The target is an ArsR/SmtB family transcription factor from Rhizobium rhizogenes, or possibly one domain of it. The binding site is mostly helical and mixes hydrophobic and charged side chains.

Target sequence: MIENDIFRALADPTRRAIFEKLAAGSTNASALREGMEISQPAMSQHLSALRSAGLIKDERQGRFVNYEVDPDGLALIAQWLAKYRAYWPARIDALKLLLKDMDQ

The binder is a nanobody, starting from this sequence: QVQLVESGGGLVQPGGSLRLSCAASGFIFMLFDMNWYRQVPGQGLEWVTSIDVVEITRYADSVKGRFTVSRDNPKSTVSLQMNSLKPEDTGVYYCMAVGFLTGTVKHWGQGTQVTVSS

A model of the two together, with the target as the first chain:
Amino acid sequence: MIENDIFRALADPTRRAIFEKLAAGSTNASALREGMEISQPAMSQHLSALRSAGLIKDERQGRFVNYEVDPDGLALIAQWLAKYRAYWPARIDALKLLLKDMDQ
Amino acid sequence: QVQLVESGGGLVQPGGSLRLSCAASGFIFMLFDMNWYRQVPGQGLEWVTSIDVVEITRYADSVKGRFTVSRDNPKSTVSLQMNSLKPEDTGVYYCMAVGFLTGTVKHWGQGTQVTVSS
């Protein structure tokens, strides 16, 4: 159930880019938009989708809201990758292609 | 702050060995494919080897059988064991991380010098 929500959220190439930026460090929505050509409402919508899927969480740091990768979502990704470990070359390439084929 | 720091370079005679290490910090290491590149004098940047998020390795033909790449996700490190070194292996070796999910987010290290000479 949660696994399906995660892959649906990551089907969007913009959400994949946002998620990987957060994997390189927590930050706020304004900083995420730097280097991305998307509006503030669009960024808010993407962050909401990632949060609802359990991939990221917001964290209050005083008055400011930062986003970071959710350890629970990361653990599900890790379990999924480990599931196909026995068939590494063909399976991981297929998983990478699946993620890219979900782009619209 | 993302950092990739290479170490282990040095001067070695032909036929010798070196072990390079790349220490990563400031990003979720398990989500990144790791690469080694080298800048050979008088040539462009050359891909050497890669190890992906599930530890599948690939090697350039020029180094197959002599070089071995490995990663340690708990320690956020990638290593390159270089055996049977040749003068043509001389160059600056760079560690590079590529985001598994996008294929476009890239982080580069500062490089470490490897010199193979008598």

All structures and binding changes here are computational predictions, not observations. Numbering is sequential along each chain rather than by an antibody scheme, and every substitution is in the nanobody.

## Design 1

Problem: Ile56 in CDR2 packs against target Pro89, while Leu101 in CDR3 contacts target Arg16, Phe19 and Glu20. What does I56F/L101K do?

Solution: It is predicted to destabilize the complex, and no reliable pose emerges. Lysine may sit poorly beside the target's positive Arg16 and nonpolar Phe19.

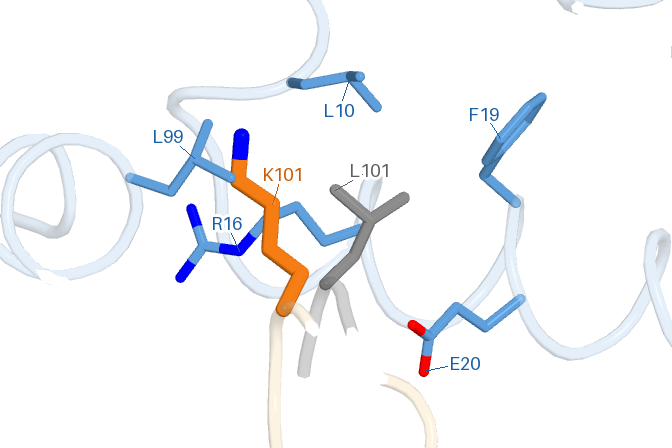
L101K overlaid on the earlier pose near Arg16, Phe19 and Glu20, with the old side chain gray, the new one orange and target residues blue. In every panel, a dashed line is a polar contact in that particular model; some don't hold up in repeat predictions, and the text doesn't count them.

## Design 2

Problem: In CDR2, Val54 touches target Leu81 and Ile92, and Ile56 touches Pro89; CDR3's Thr104 has no steady partner. How does V54F/I56R/T104R compare with the start?

Solution: Predicted affinity is lower, and the pose is uncertain. The arginines may be unwelcome near the site's own positive charges.

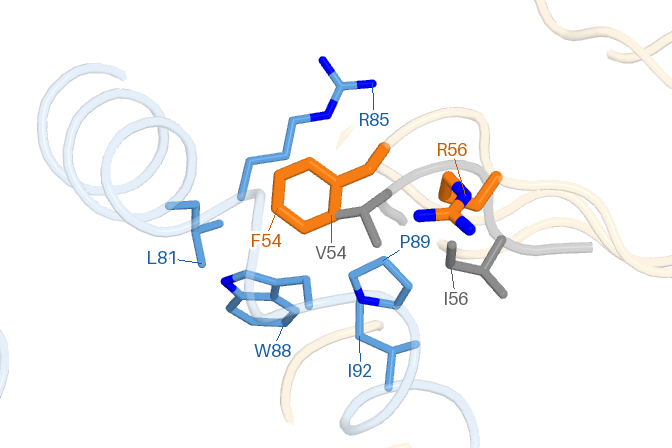
V54F and I56R with target Leu81, Pro89 and Ile92.

## Design 3

Problem: V54F/V98T/V105N again replaces the valine against target Leu81 and Ile92. In CDR3, Val98 lacks a steady contact and Val105 grazes target Glu20. What follows?

Solution: This combination is predicted to boost binding and becomes the best design so far. Phe54 reaches target Trp80, Tyr84 and Lys96 as well as Leu81 and Ile92, and binder Met30 gains target Ile77. Thr98 and Asn105 add no contacts. The ring plausibly covers more hydrophobic surface, though its contribution is not isolated.

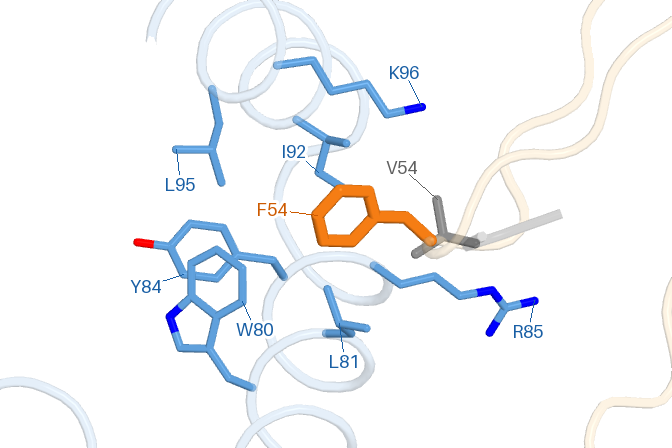
V54F among target Trp80, Leu81, Tyr84, Ile92 and Lys96.

## Design 4

Problem: Asp52 in CDR2 forms a salt bridge with target Lys96, and Asn105 brushes target Glu20. Does D52Y/N105Q improve on design 3?

Solution: It is computed to be strongly unfavorable, with no dependable pose. Tyrosine cannot supply the negative charge that pairs with Lys96, a likely cost.

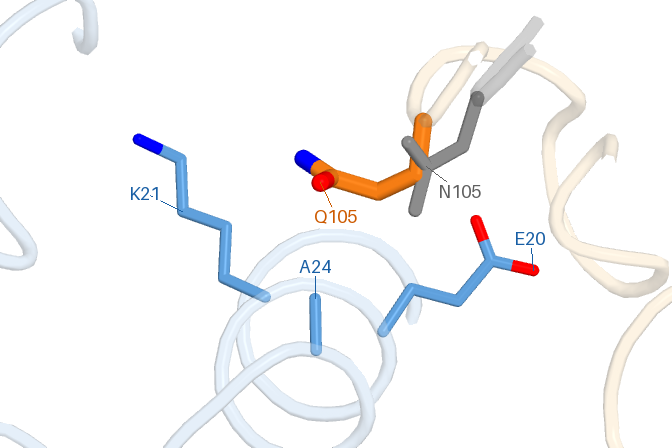
N105Q near target Glu20, Lys21 and Ala24.

## Design 5

Problem: Phe27 in CDR1 rests on target Ala24, Val53 in CDR2 on Leu81, and Ile56 on Pro89. What happens with F27L/V53M/I56F?

Solution: Predicted affinity is far lower, and the binder cannot be placed confidently. All three positions stay hydrophobic, so shape may be the difficulty.

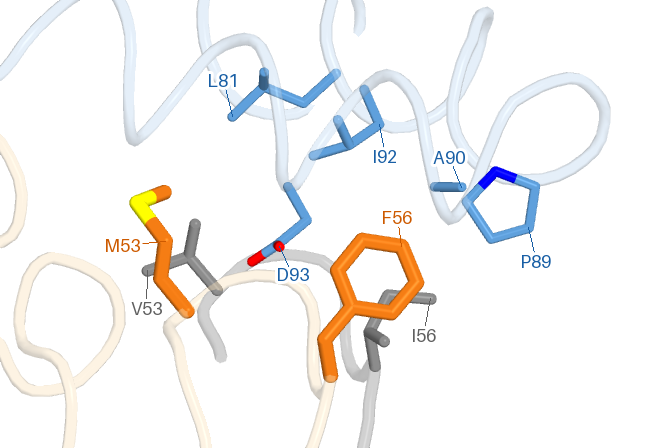
I56F and V53M near target Leu81, Pro89 and Ile92.

## Design 6

Problem: In CDR1, Gly26 skims target Ala23, Ala24 and Gly25. Ile28 makes a backbone-to-backbone hydrogen bond with target Ala23 and packs against Ala23, Val69 and Leu74. What about G26L/I28P?

Solution: The pair is predicted to diminish binding sharply, leaving the pose unresolved. Proline has no backbone NH to donate and leucine restricts glycine's flexibility, so either could disturb the loop.

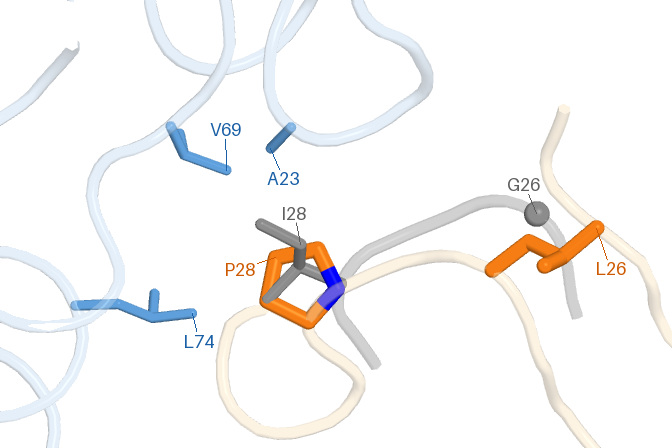
I28P and G26L near target Ala23, Val69 and Leu74.

## Design 7

Problem: I56P/N105D replaces the residues beside target Pro89 and Glu20, respectively. Which way does the prediction move?

Solution: It is predicted to destabilize the complex greatly, and no trustworthy pose is found. Proline may distort CDR2, while aspartate could repel Glu20.

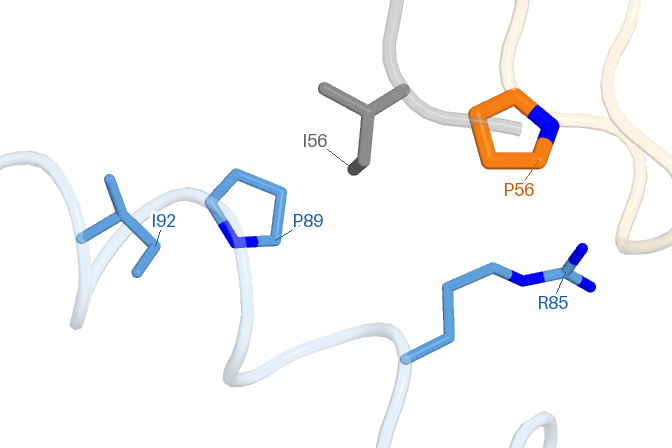
I56P with target Arg85, Pro89 and Ile92.

## Design 8

Problem: Glu55 in CDR2 forms a salt bridge with target Arg85. Leu101 packs on target Arg16, Phe19 and Glu20, with backbone hydrogen bonds to Arg16 and Glu20. How does E55D/L101K fare?

Solution: Predicted affinity falls steeply, without a reliable pose. The shorter aspartate may not reach Arg85, and lysine again brings charge to a nonpolar contact.

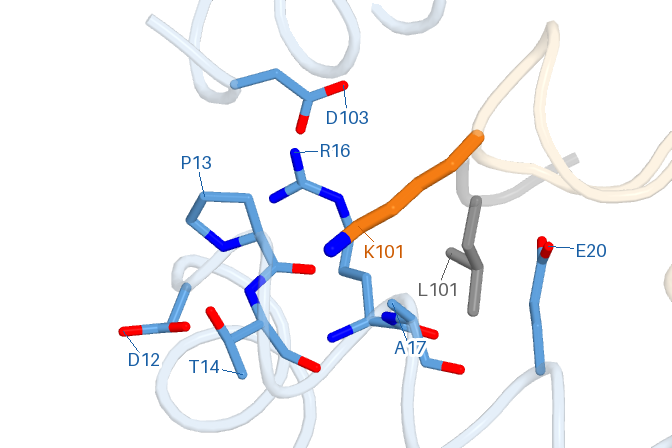
L101K overlaid on the earlier pose near target Arg16, Ala17 and Glu20.

## Design 9

Problem: Phe27 lies against target Ala24, and Ile28 against Ala23, Val69 and Leu74. What is the effect of F27I/I28M?

Solution: The change is computed to be highly unfavorable, and the pose is doubtful. A branched isoleucine may be a poor substitute for the flat ring, although methionine could contribute too.

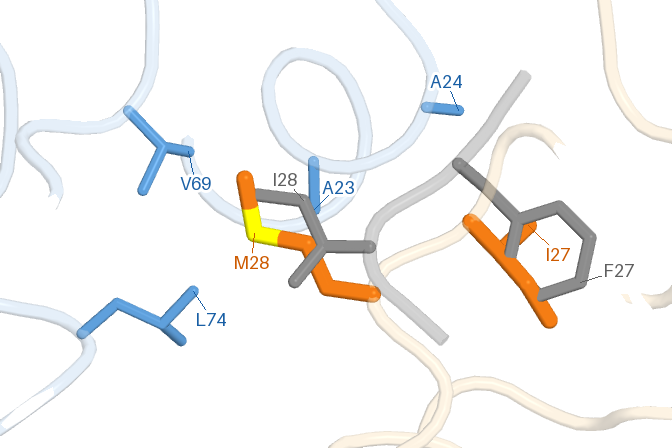
I28M and F27I near target Ala23, Ala24, Val69 and Leu74.

## Design 10

Problem: Gly26 lightly touches target Ala23 through Gly25. Thr102 in CDR3 packs against target Arg16, Ala17 and Glu20, hydrogen bonding to Glu20 through backbone and side chain. What does G26I/T102R bring?

Solution: It is predicted to diminish binding severely, with no convincing pose. Arginine could in principle pair with Glu20, but it removes threonine's hydroxyl and may crowd Arg16. Losing the glycine may also matter.

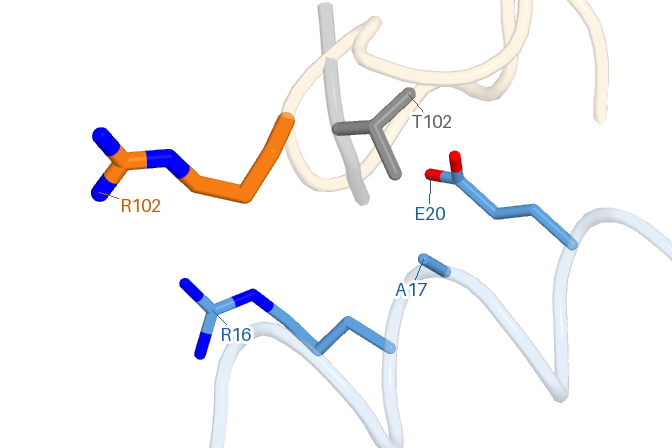
T102R with target Arg16, Ala17 and Glu20.

## Design 11

Problem: Asp33 in CDR1 forms a salt bridge with target Lys96. Gly26 skims the target around Ala24, and CDR3's Gly99 grazes Glu20. What comes of G26S/D33Y/G99T?

Solution: Predicted affinity is much lower, and the binder's placement is uncertain. Replacing both glycines may strain the loops, and the salt bridge cannot form.

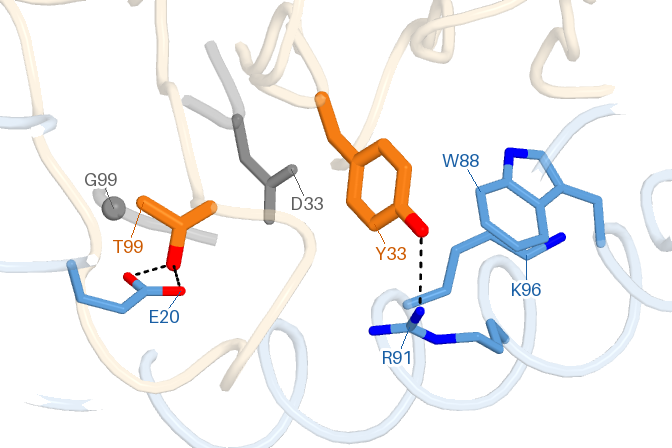
D33Y and G99T near target Glu20, Trp88 and Lys96.

## Design 12

Problem: D33N/I56H replaces the aspartate paired with target Lys96 and the isoleucine on target Pro89. What is the result?

Solution: Predicted affinity is essentially unchanged, and design 3 stays. Asn33 has no steady contact, while His56 packs against target Trp88. Either the salt bridge is dispensable or the new packing offsets its loss.

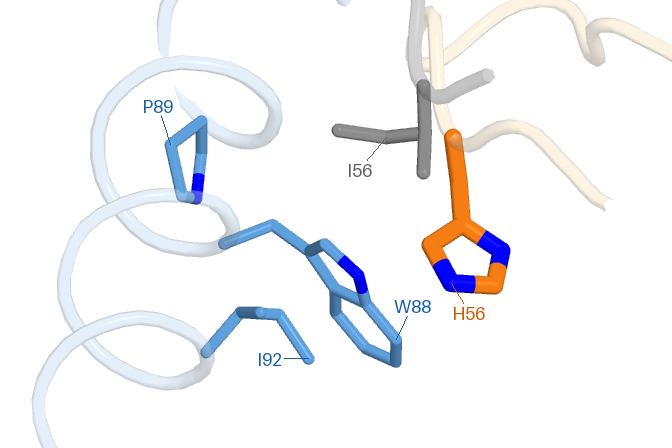
I56H with target Trp88, Pro89 and Ile92.

## Design 13

Problem: Phe27 touches target Ala24. In CDR3, Phe100 packs on target Lys96 and Leu99, Leu101 packs on Arg16, Phe19 and Glu20, and both backbones bond to Glu20. How does F27D/F100Y/L101Y perform?

Solution: It is predicted to destabilize the complex markedly, and no pose is dependable. Each substitution adds polarity at a packing contact, which may be costly to bury.

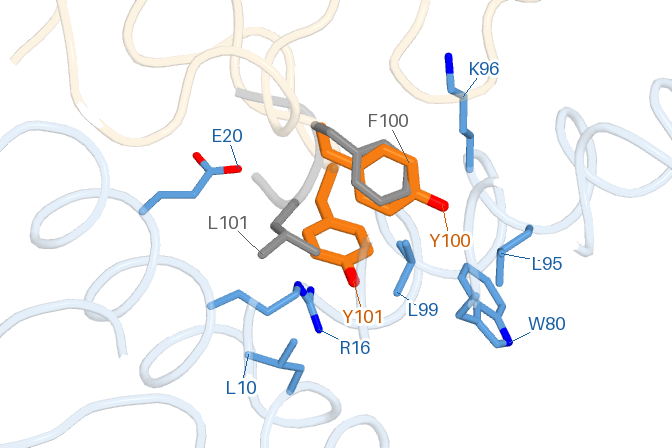
L101Y and F100Y overlaid on the earlier pose near target Arg16, Glu20, Lys96 and Leu99.

## Design 14

Problem: Ile28 contacts target Ala23, Val69 and Leu74, while Phe54 covers target Trp80, Leu81, Tyr84, Ile92 and Lys96. What happens when I28A/F54V shrinks both?

Solution: The pair is predicted to stabilize the complex, making this the best design so far. Ala28 loses Val69 but keeps Leu74 and the backbone bond to Ala23. Val54 packs on target Leu81, Arg85 and Ile92, with a backbone hydrogen bond to Arg85.

Elsewhere, binder Phe32 gains target Ala23 and Ala24, and binder Gly103 bonds to Glu20, although Leu101 loses target Arg16. The smaller residue at 28 may let CDR1 settle closer.

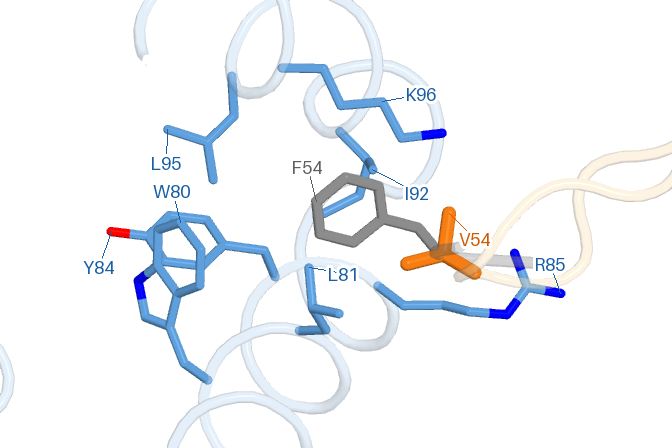
F54V among target Leu81, Tyr84, Arg85 and Ile92.

## Design 15

Problem: Asp33 pairs with target Lys96, and Val54 contacts target Leu81, Arg85 and Ile92. Asn105 now hydrogen bonds to target Glu20 and packs on Lys21 and Ala24. Does D33R/V54I/N105D improve on design 14?

Solution: It is computed to be very unfavorable. The pose shifts: Arg33 has no steady partner, Ile54 moves to target Trp88, and Asp105 pairs with target Lys21. Despite some new packing elsewhere, binder Met30 loses target Ile77 and Ala78, and binder His107 loses its hydrogen bond to Ala24. Repulsion from Lys96 and Glu20 may drive the shift.

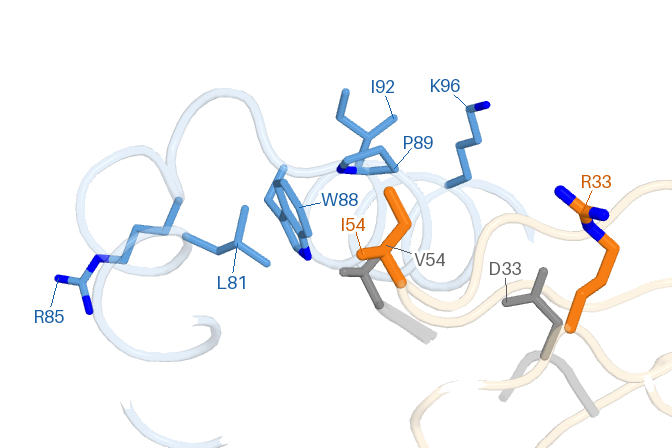
V54I and D33R near target Leu81, Trp88, Ile92 and Lys96.

## Design 16

Problem: Met34 in CDR1 has no steady target contact, while Val54 meets target Leu81, Arg85 and Ile92. What does M34V/V54F do?

Solution: Predicted affinity is higher, and this becomes the best design so far. Phe54 gives up Arg85 but packs on target Leu81, Ile92, Leu95 and Lys96, again suggesting that a ring suits this patch. Val34 makes no steady contact, so any effect it has is probably indirect.

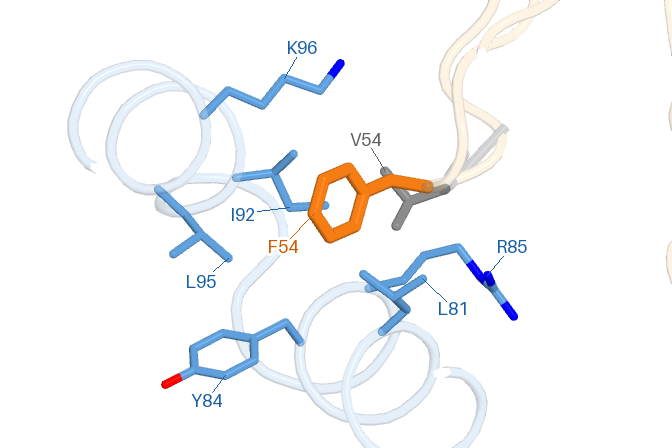
V54F among target Leu81, Ile92, Leu95 and Lys96.

## Design 17

Problem: Met30 in CDR1 lies across target Leu74, Ile77 and Ala78, and Thr104 just brushes target Glu20. How does M30V/T104E compare?

Solution: It is computed to be about neutral, so design 16 stays. Val30 retains only Leu74, and Glu104 remains marginal to Glu20. The contacts do not explain why the lost packing costs so little.

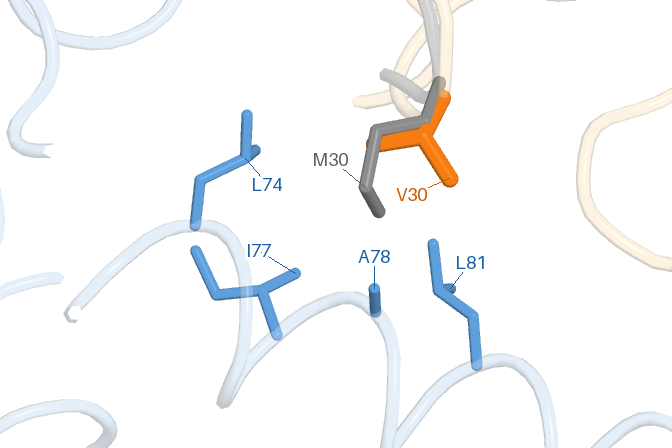
M30V with target Leu74, Ile77 and Ala78.

## Design 18

Problem: Phe27 packs on target Ala24, and Gly99 sits at the edge of target Glu20. What does F27Y/G99N yield?

Solution: It is predicted to diminish binding greatly, with no credible pose. The added hydroxyl may fit poorly, or CDR3 may need glycine's flexibility.

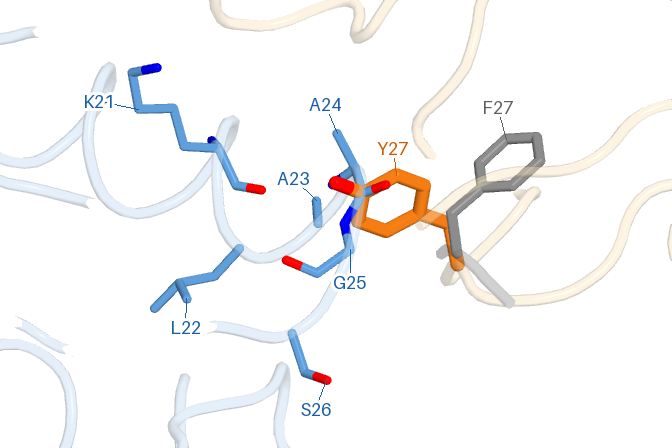
F27Y overlaid on the earlier pose near target Ala23, Ala24 and Gly25.

## What the target wants

Design 16 is the best overall, carrying I28A/M34V/V54F/V98T/V105N. Its predicted affinity is far higher than the start's, with moderate confidence in the interface.

Its sequence is: QVQLVESGGGLVQPGGSLRLSCAASGFAFMLFDVNWYRQVPGQGLEWVTSIDVFEITRYADSVKGRFTVSRDNPKSTVSLQMNSLKPEDTGVYYCMATGFLTGTNKHWGQGTQVTVSS

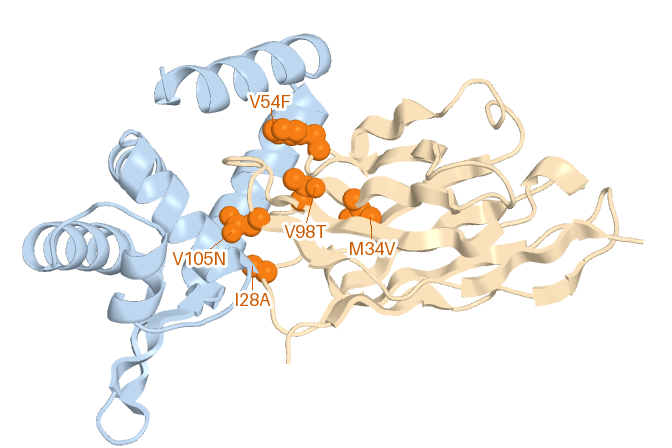
The whole final complex, with the target pale blue, the binder pale orange and side chains that differ from the start as orange spheres.

The predictions favor a hydrophobic CDR1: Phe27 and Phe32 against target Ala24, a small residue at 28 whose backbone bonds to target Ala23, and Met30 and Leu31 against target Leu74. In CDR2, they favor Val53 and Phe54 on the patch around target Leu81, flanked by Asp52 and Glu55 pairing with target Lys96 and Arg85. CDR3 holds target Glu20 through the backbone of residues 100 to 103 and the small polar side chains of Thr102 and Asn105, while Leu101 covers target Phe19.

Binder positions 30, 33, 56 and 104 appear to tolerate some change. The predictions argue against replacing Gly26, Phe27 or Gly99, putting proline at 28 or 56, adding lysine or arginine at the interface, or placing aspartate at 105. Because substitutions always came in groups, each of these preferences is an inference.